Engineer: The site on this bacterial DUF309 domain-containing protein mixes exposed aromatic and aliphatic side chains with patches of both charges. How does a helical minibinder cover the greasy parts while satisfying the polar ones?

The target sequence: MRLLLVNEKENISRLFHAGLGHYHSKNFFDAHEVWEELWSEYYLADRKFIQGLIQLSVSFVHLENGNVKGAKSLLKKCREKFESFSGIQRGINMKVLLESIEQVHTAYEAEDFPNDFDWDLVPVLE

The starting binder: SKKEERNEIFMNYVIMMDELEDEMQDEKAKVQEENKGDPKLAAEKKEQVFLRYKKKFKALKKDMLDQLAAVQ

Analyst: The binder's first helix runs from the target's His62 past Trp39 to Tyr43, and its second lies against the target's Glu33, Glu41 and nearby loop. All structures and binding outcomes here are computed, not measured. Each mutant is compared with the baseline, the best design so far, and its mutations are kept only if it comes out ahead.

Engineer: Take D18H with M24W. Binder Asp18 hydrogen-bonds to the target's Gln51 and Gln55 and pairs with its Lys77 and Lys81, while binder Met24 rests against target Arg47. What happens?

Analyst: Predicted binding is far weaker. No reliable bound arrangement emerges, so there are no contacts to interpret. Lost charge pairing or added bulk could be responsible.

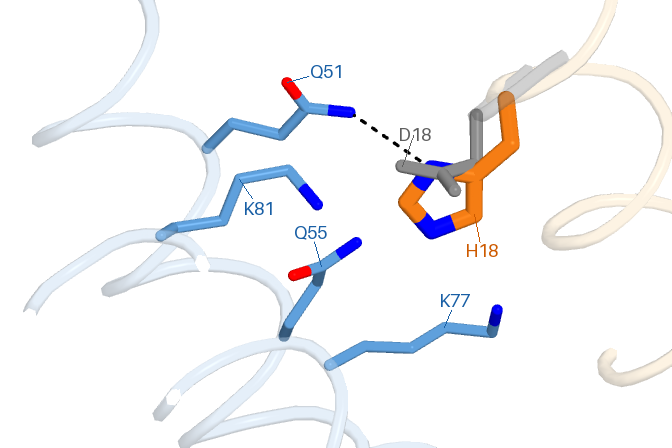
D18H near target Gln51, Gln55, Lys77 and Lys81, with the old side chain gray, the new one orange and target residues blue. In every panel, a dashed line is a polar contact in that particular model; only those that persist from model to model count as bonds in the text.

Engineer: What about D18E with E47D? Both keep their charge, and binder Glu47 touches target Tyr43 and forms a salt bridge with target Arg2.

Analyst: The mutant comes out level in the prediction. Glu18 retains the target's Gln55 and both lysines, while Asp47 merely touches target Arg2. The lysines' flexibility probably accommodates either acid.

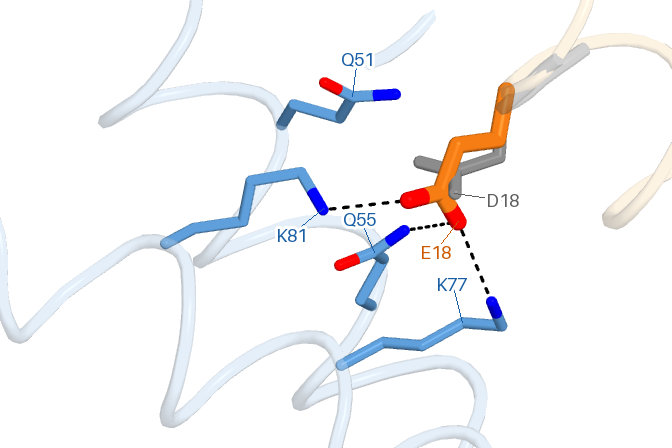
D18E beside target Gln51, Gln55, Lys77 and Lys81.

Engineer: And Q25W, where the binder's glutamine only grazes target Arg47?

Analyst: Expected affinity is about the same. The tryptophan settles against that arginine, but this peripheral contact apparently adds little.

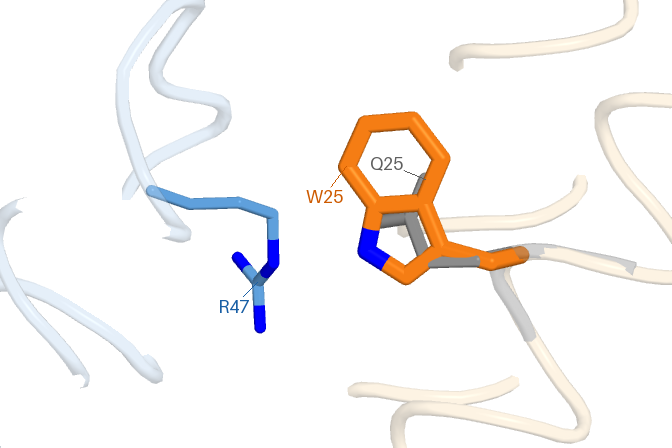
Q25W next to target Arg47.

Engineer: Binder Lys54 lies along target Glu41, with a salt bridge and a backbone hydrogen bond. What does K54S do?

Analyst: Predicted binding holds steady. The serine bonds to the backbone of target Ser40, and binder Lys58 gains contact with Glu41, which may compensate.

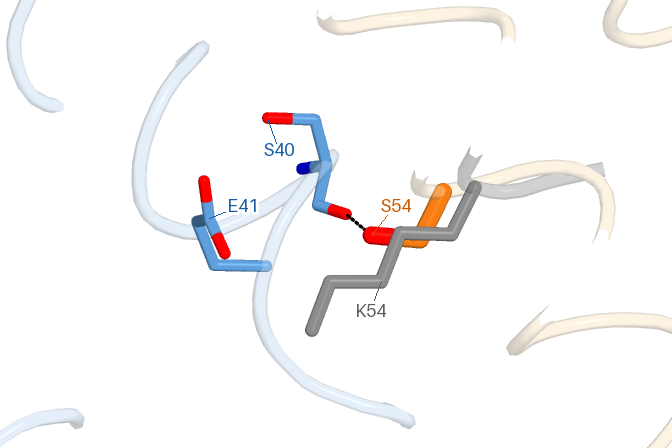
K54S with target Ser40 and Glu41.

Engineer: Now M11L with E21R. Binder Met11 touches the target's His62, Gly70 and Leu74, and binder Glu21 lies against target Trp39 while pairing with target Arg47.

Analyst: That mutant falls far behind in the prediction. Leu11 loses Leu74, and Arg21 pairs with target Glu36 instead of Arg47, which now has binder Lys28 close by. Charge repulsion is plausible, though the leucine may contribute.

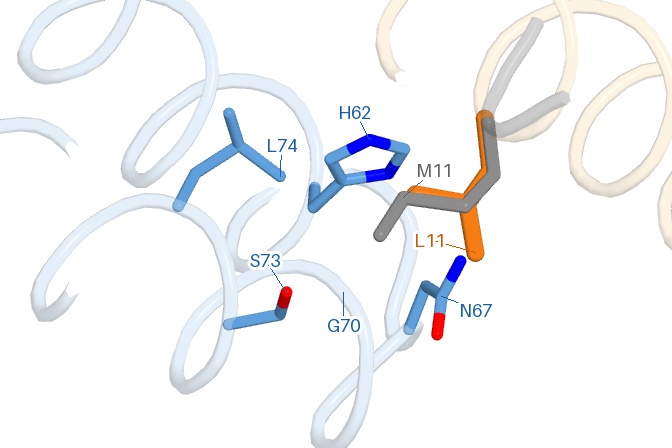
M11L among target His62, Asn67, Gly70, Ser73 and Leu74.

Engineer: Does E47N matter, given the binder glutamate's contacts with target Arg2 and Tyr43?

Analyst: It leaves expected affinity essentially unchanged. The asparagine keeps only Tyr43, suggesting that the Arg2 salt bridge is dispensable.

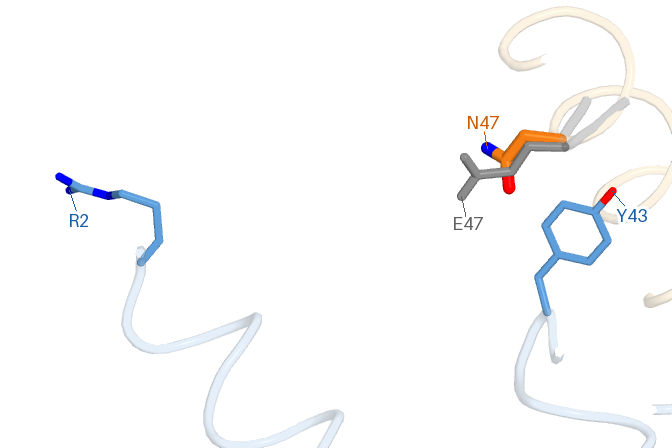
E47N with target Arg2 and Tyr43.

Engineer: D18Y with E21S removes the binder acids that pair with the target's Lys77, Lys81 and Arg47. How does that fare?

Analyst: Predicted binding is comparable to the baseline's. Tyr18 lies against the target's Trp39, Gln51 and Gln55, and Ser21 hydrogen-bonds to Arg47. Aromatic packing may offset the lost salt bridges, while the serine still gives the arginine a partner.

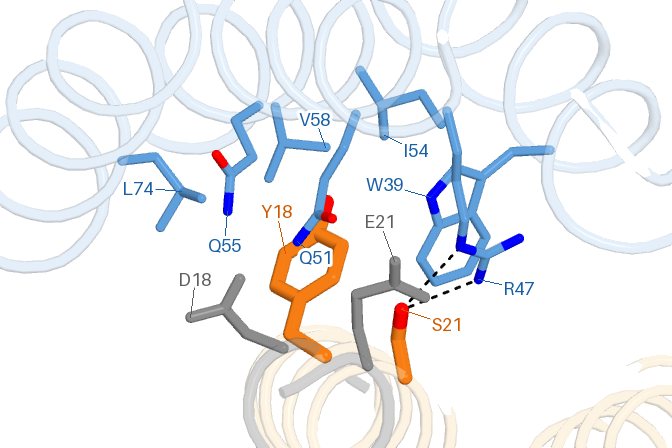
D18Y and E21S amid target Trp39, Arg47, Gln51, Ile54, Gln55, Val58 and Leu74.

Engineer: Consider E21K with F50H. Binder Glu21 pairs with target Arg47, and binder Phe50 nestles against that arginine and the target's Tyr42 and Tyr43.

Analyst: The pair is expected to reduce affinity sharply. Lys21 touches only target Trp39, His50 hardly reaches the target, and binder Lys28 again approaches Arg47. The reversed charge and the lost ring packing could both be costly.

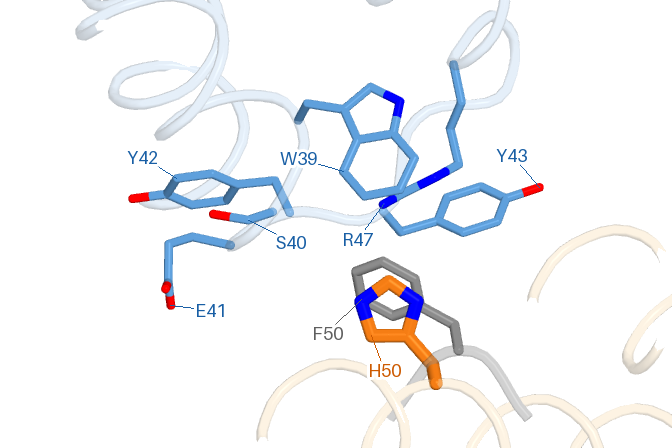
F50H near target Trp39, Ser40, Glu41, Tyr42, Tyr43 and Arg47.

Engineer: How about M17W with F50W? Binder Met17 leans on target Trp39, and binder Phe50 on the target's tyrosine loop.

Analyst: The prediction puts it well behind. Trp17 reaches the target's Trp39, Gln51 and Ile54, and Trp50 its Glu41, Tyr42 and Tyr43. Contacts remain plentiful, so they don't explain the drop.

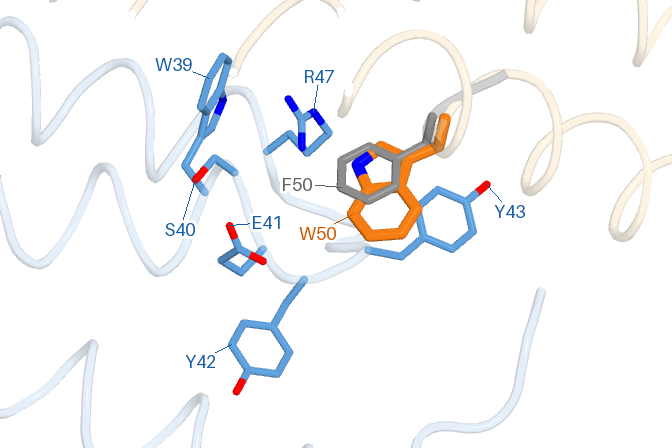
F50W beside target Trp39, Ser40, Glu41, Tyr42, Tyr43 and Arg47.

Engineer: Then what does F50W do alone, against the target's Tyr42, Tyr43 and Arg47?

Analyst: It comes out even in the prediction. The tryptophan keeps those partners and adds the target's Ser40 and Glu41. That implicates M17W, or the combination, in the previous loss, perhaps through crowding beside target Trp39.

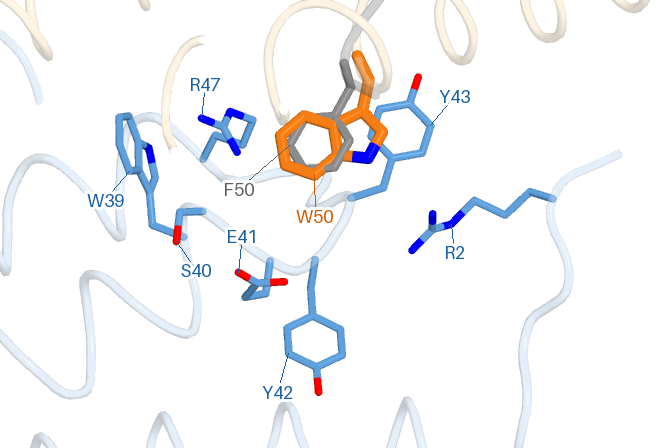
F50W with target Arg2, Trp39, Ser40, Glu41, Tyr42, Tyr43 and Arg47.

Engineer: F10V with F50I swaps binder rings for branched side chains. Phe10 sits against the target's His32, Val58 and His62, and Phe50 against its loop.

Analyst: Predicted binding is much weaker. Val10 touches only target Phe29, and Ile50 only target Tyr43. Thinner packing at both places is a likely cause, though their shares can't be separated.

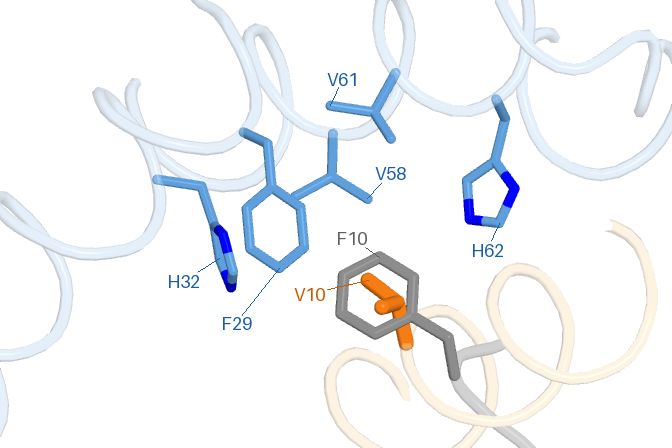
F10V among target Phe29, His32, Val58, Val61 and His62.

Engineer: And N7S with F50Y? Binder Asn7 skims the target's His62, Asn65 and Asn67, while binder Phe50 meets its Tyr42, Tyr43 and Arg47.

Analyst: No real change in affinity is expected. Ser7 stays marginal. Tyr50 preserves the packing and hydrogen-bonds to the backbone of target Ser40 and Tyr42, bonds that may just replace those with water.

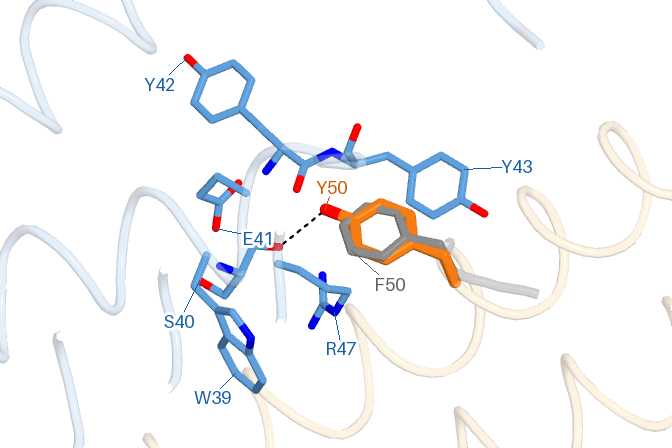
F50Y near target Trp39, Ser40, Glu41, Tyr42, Tyr43 and Arg47.

Engineer: Binder Asn35 has no lasting contact with the target. What of N35Y?

Analyst: The prediction is a tie. The tyrosine finds no steady partner either, presumably being too far away.

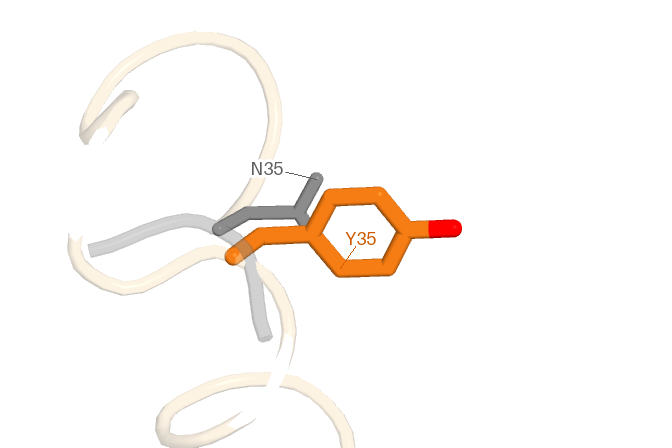
N35Y, with no target residue close enough to draw.

Engineer: What if F10M replaces the binder ring lying against target His32, Val58 and His62?

Analyst: Predicted binding stays about where it was. The methionine only brushes His62, while binder Asn7 gains target Asn67. The ring seems less essential than its contacts suggest.

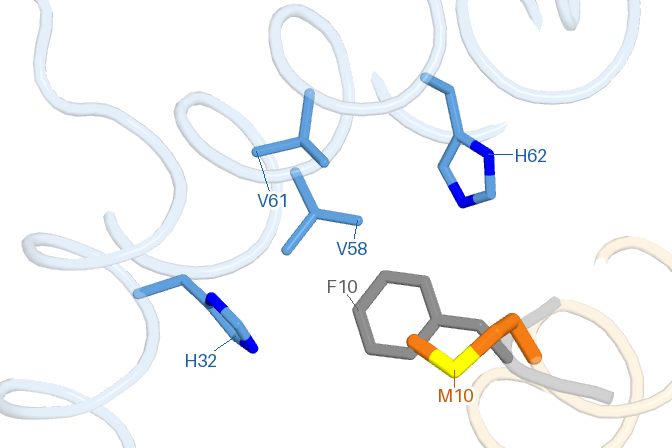
F10M with target His32, Val58, Val61 and His62.

Engineer: Take D18E with K28R. Binder Asp18 engages the target's Gln51, Gln55, Lys77 and Lys81, and binder Lys28 touches target Tyr43.

Analyst: This mutant comes out ahead in the prediction, and both mutations enter the baseline. Glu18 keeps the lysine salt bridges but drops the glutamine bonds. Arg28 hydrogen-bonds to Tyr43, as does binder Gln25, and binder Met24 shifts onto that ring. D18E made no difference alongside E47D, so the gain may come from Tyr43, but K28R is not isolated.

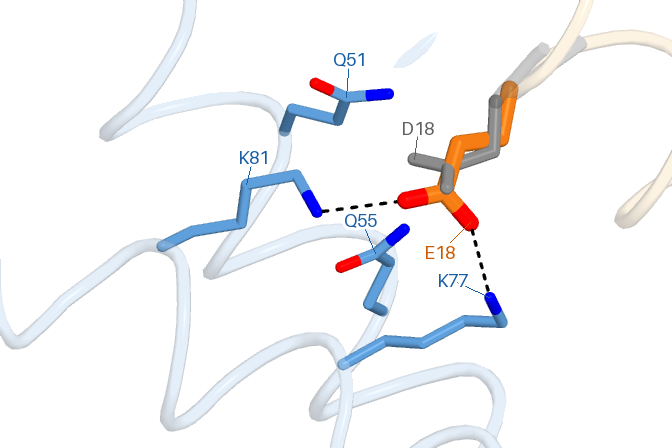
D18E near target Gln51, Gln55, Lys77 and Lys81.

Engineer: With binder Met24 now against target Tyr43, what does M24Y do?

Analyst: Expected affinity matches the new baseline's. Tyr24 contacts target Arg47 instead, and binder Met11 loses target His62 and Gly70. The contacts seem to be traded without net benefit.

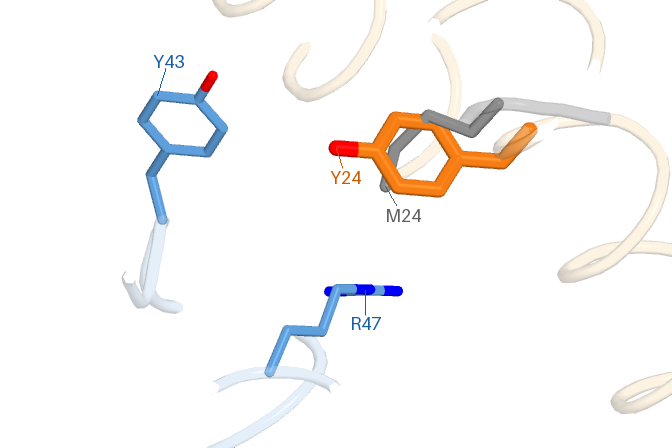
M24Y with target Tyr43 and Arg47.

Engineer: Binder Val14 makes hydrophobic contact with target Val58 and Leu74. How does V14N fare?

Analyst: It is expected to enhance affinity, and it joins the baseline. The asparagine gives up that packing and hydrogen-bonds to target His62, while binder Asn7 gains target Asn67. Probably the histidine is better served by a polar partner, even within a greasy patch.

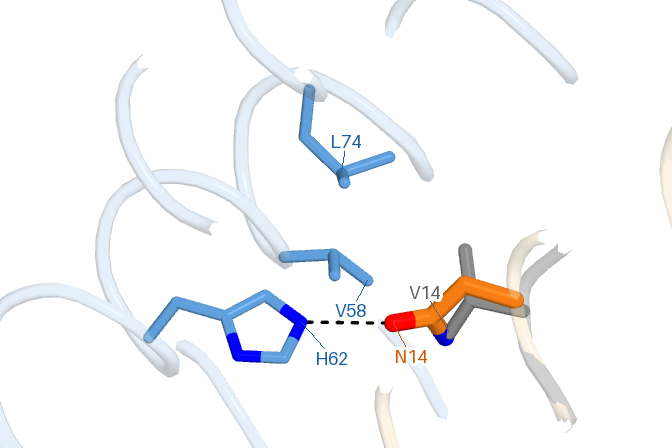
V14N beside target Val58, His62 and Leu74.

Engineer: What about E21M, where the binder's glutamate touches target Trp39 and pairs with target Arg47?

Analyst: Predicted binding is far weaker. The methionine contacts the target's Trp39 and Gln51, but the salt bridge disappears, and binder Met24 and Gln25 lose target Tyr43. Arg47 seems to need a hydrogen-bond acceptor here: glutamate and serine supply one, whereas arginine, lysine and methionine serve poorly.

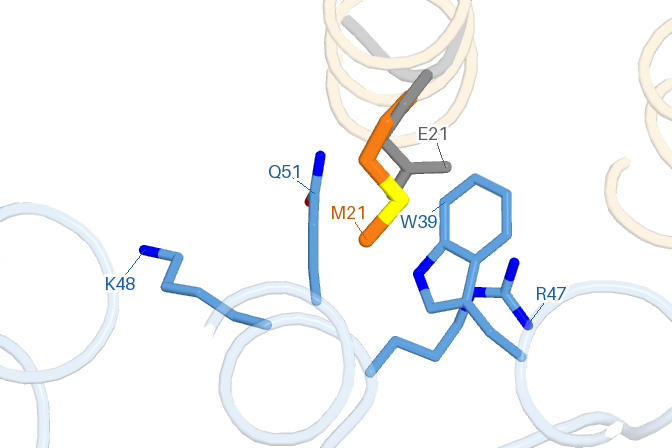
E21M among target Trp39, Arg47, Lys48 and Gln51.

Engineer: And M17F with K54H? Binder Met17 touches target Glu36 and Trp39, and binder Lys54 lies along target Glu41, bonding to its backbone.

Analyst: The mutant lands far behind in the prediction. Phe17 keeps the same partners and His54 still bonds to Glu41, but binder Phe10 loses target Val58 and binder Met11 loses target Leu74. As with tryptophan, a rigid ring at 17 may unseat the helix, although K54H could share the blame.

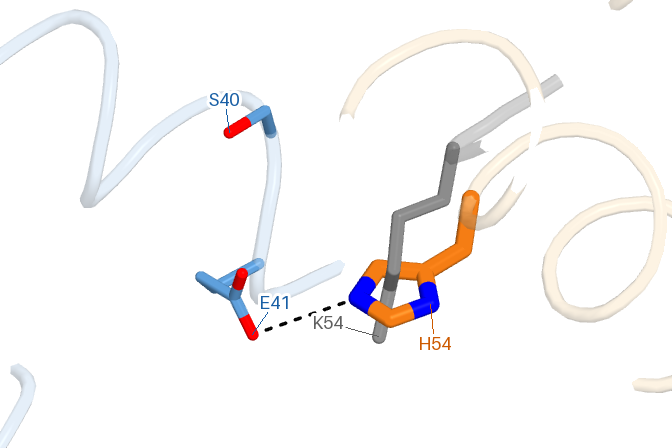
K54H with target Ser40 and Glu41.

Engineer: Which design is best overall, and what does this target want?

Analyst: The best carries V14N, D18E and K28R, and its predicted binding is far stronger than the starting design's, with a confidently modelled interface.

Its sequence: SKKEERNEIFMNYNIMMEELEDEMQDERAKVQEENKGDPKLAAEKKEQVFLRYKKKFKALKKDMLDQLAAVQ

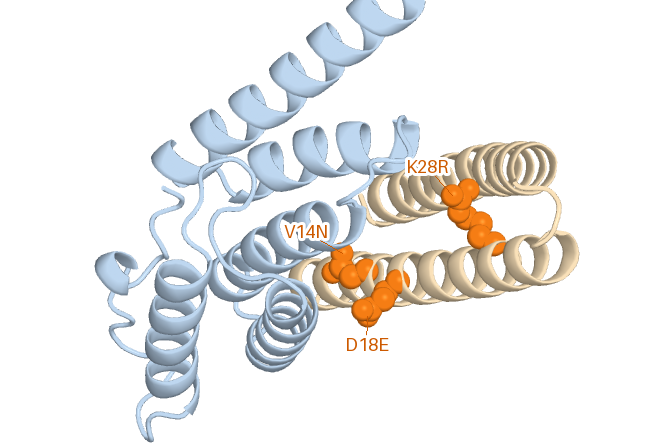
The final complex, with the target pale blue, the binder pale orange and the side chains that differ from the start as orange spheres.

Analyst: The predictions favor a first helix that supplies polar partners along its length: Asn14 for target His62, Glu18 for target Lys77 and Lys81, Glu21 for target Arg47, and Arg28 for target Tyr43. Tyrosine at 18 is tolerated together with serine at 21.

Around these, they favor keeping flexible Met17 against target Trp39, phenylalanine or methionine at binder position 10, and Met11 near target Leu74. On the second helix, phenylalanine, tyrosine or tryptophan at 50 suits the target's tyrosine loop, while Glu47 and Lys54 appear replaceable.

They argue against methionine at binder position 21 and, on the evidence of paired mutations only, against positive charge there, aromatic rings at 17, and histidine or isoleucine at 50. Extra bulk at binder positions 24, 25 and 35 brings no predicted gain.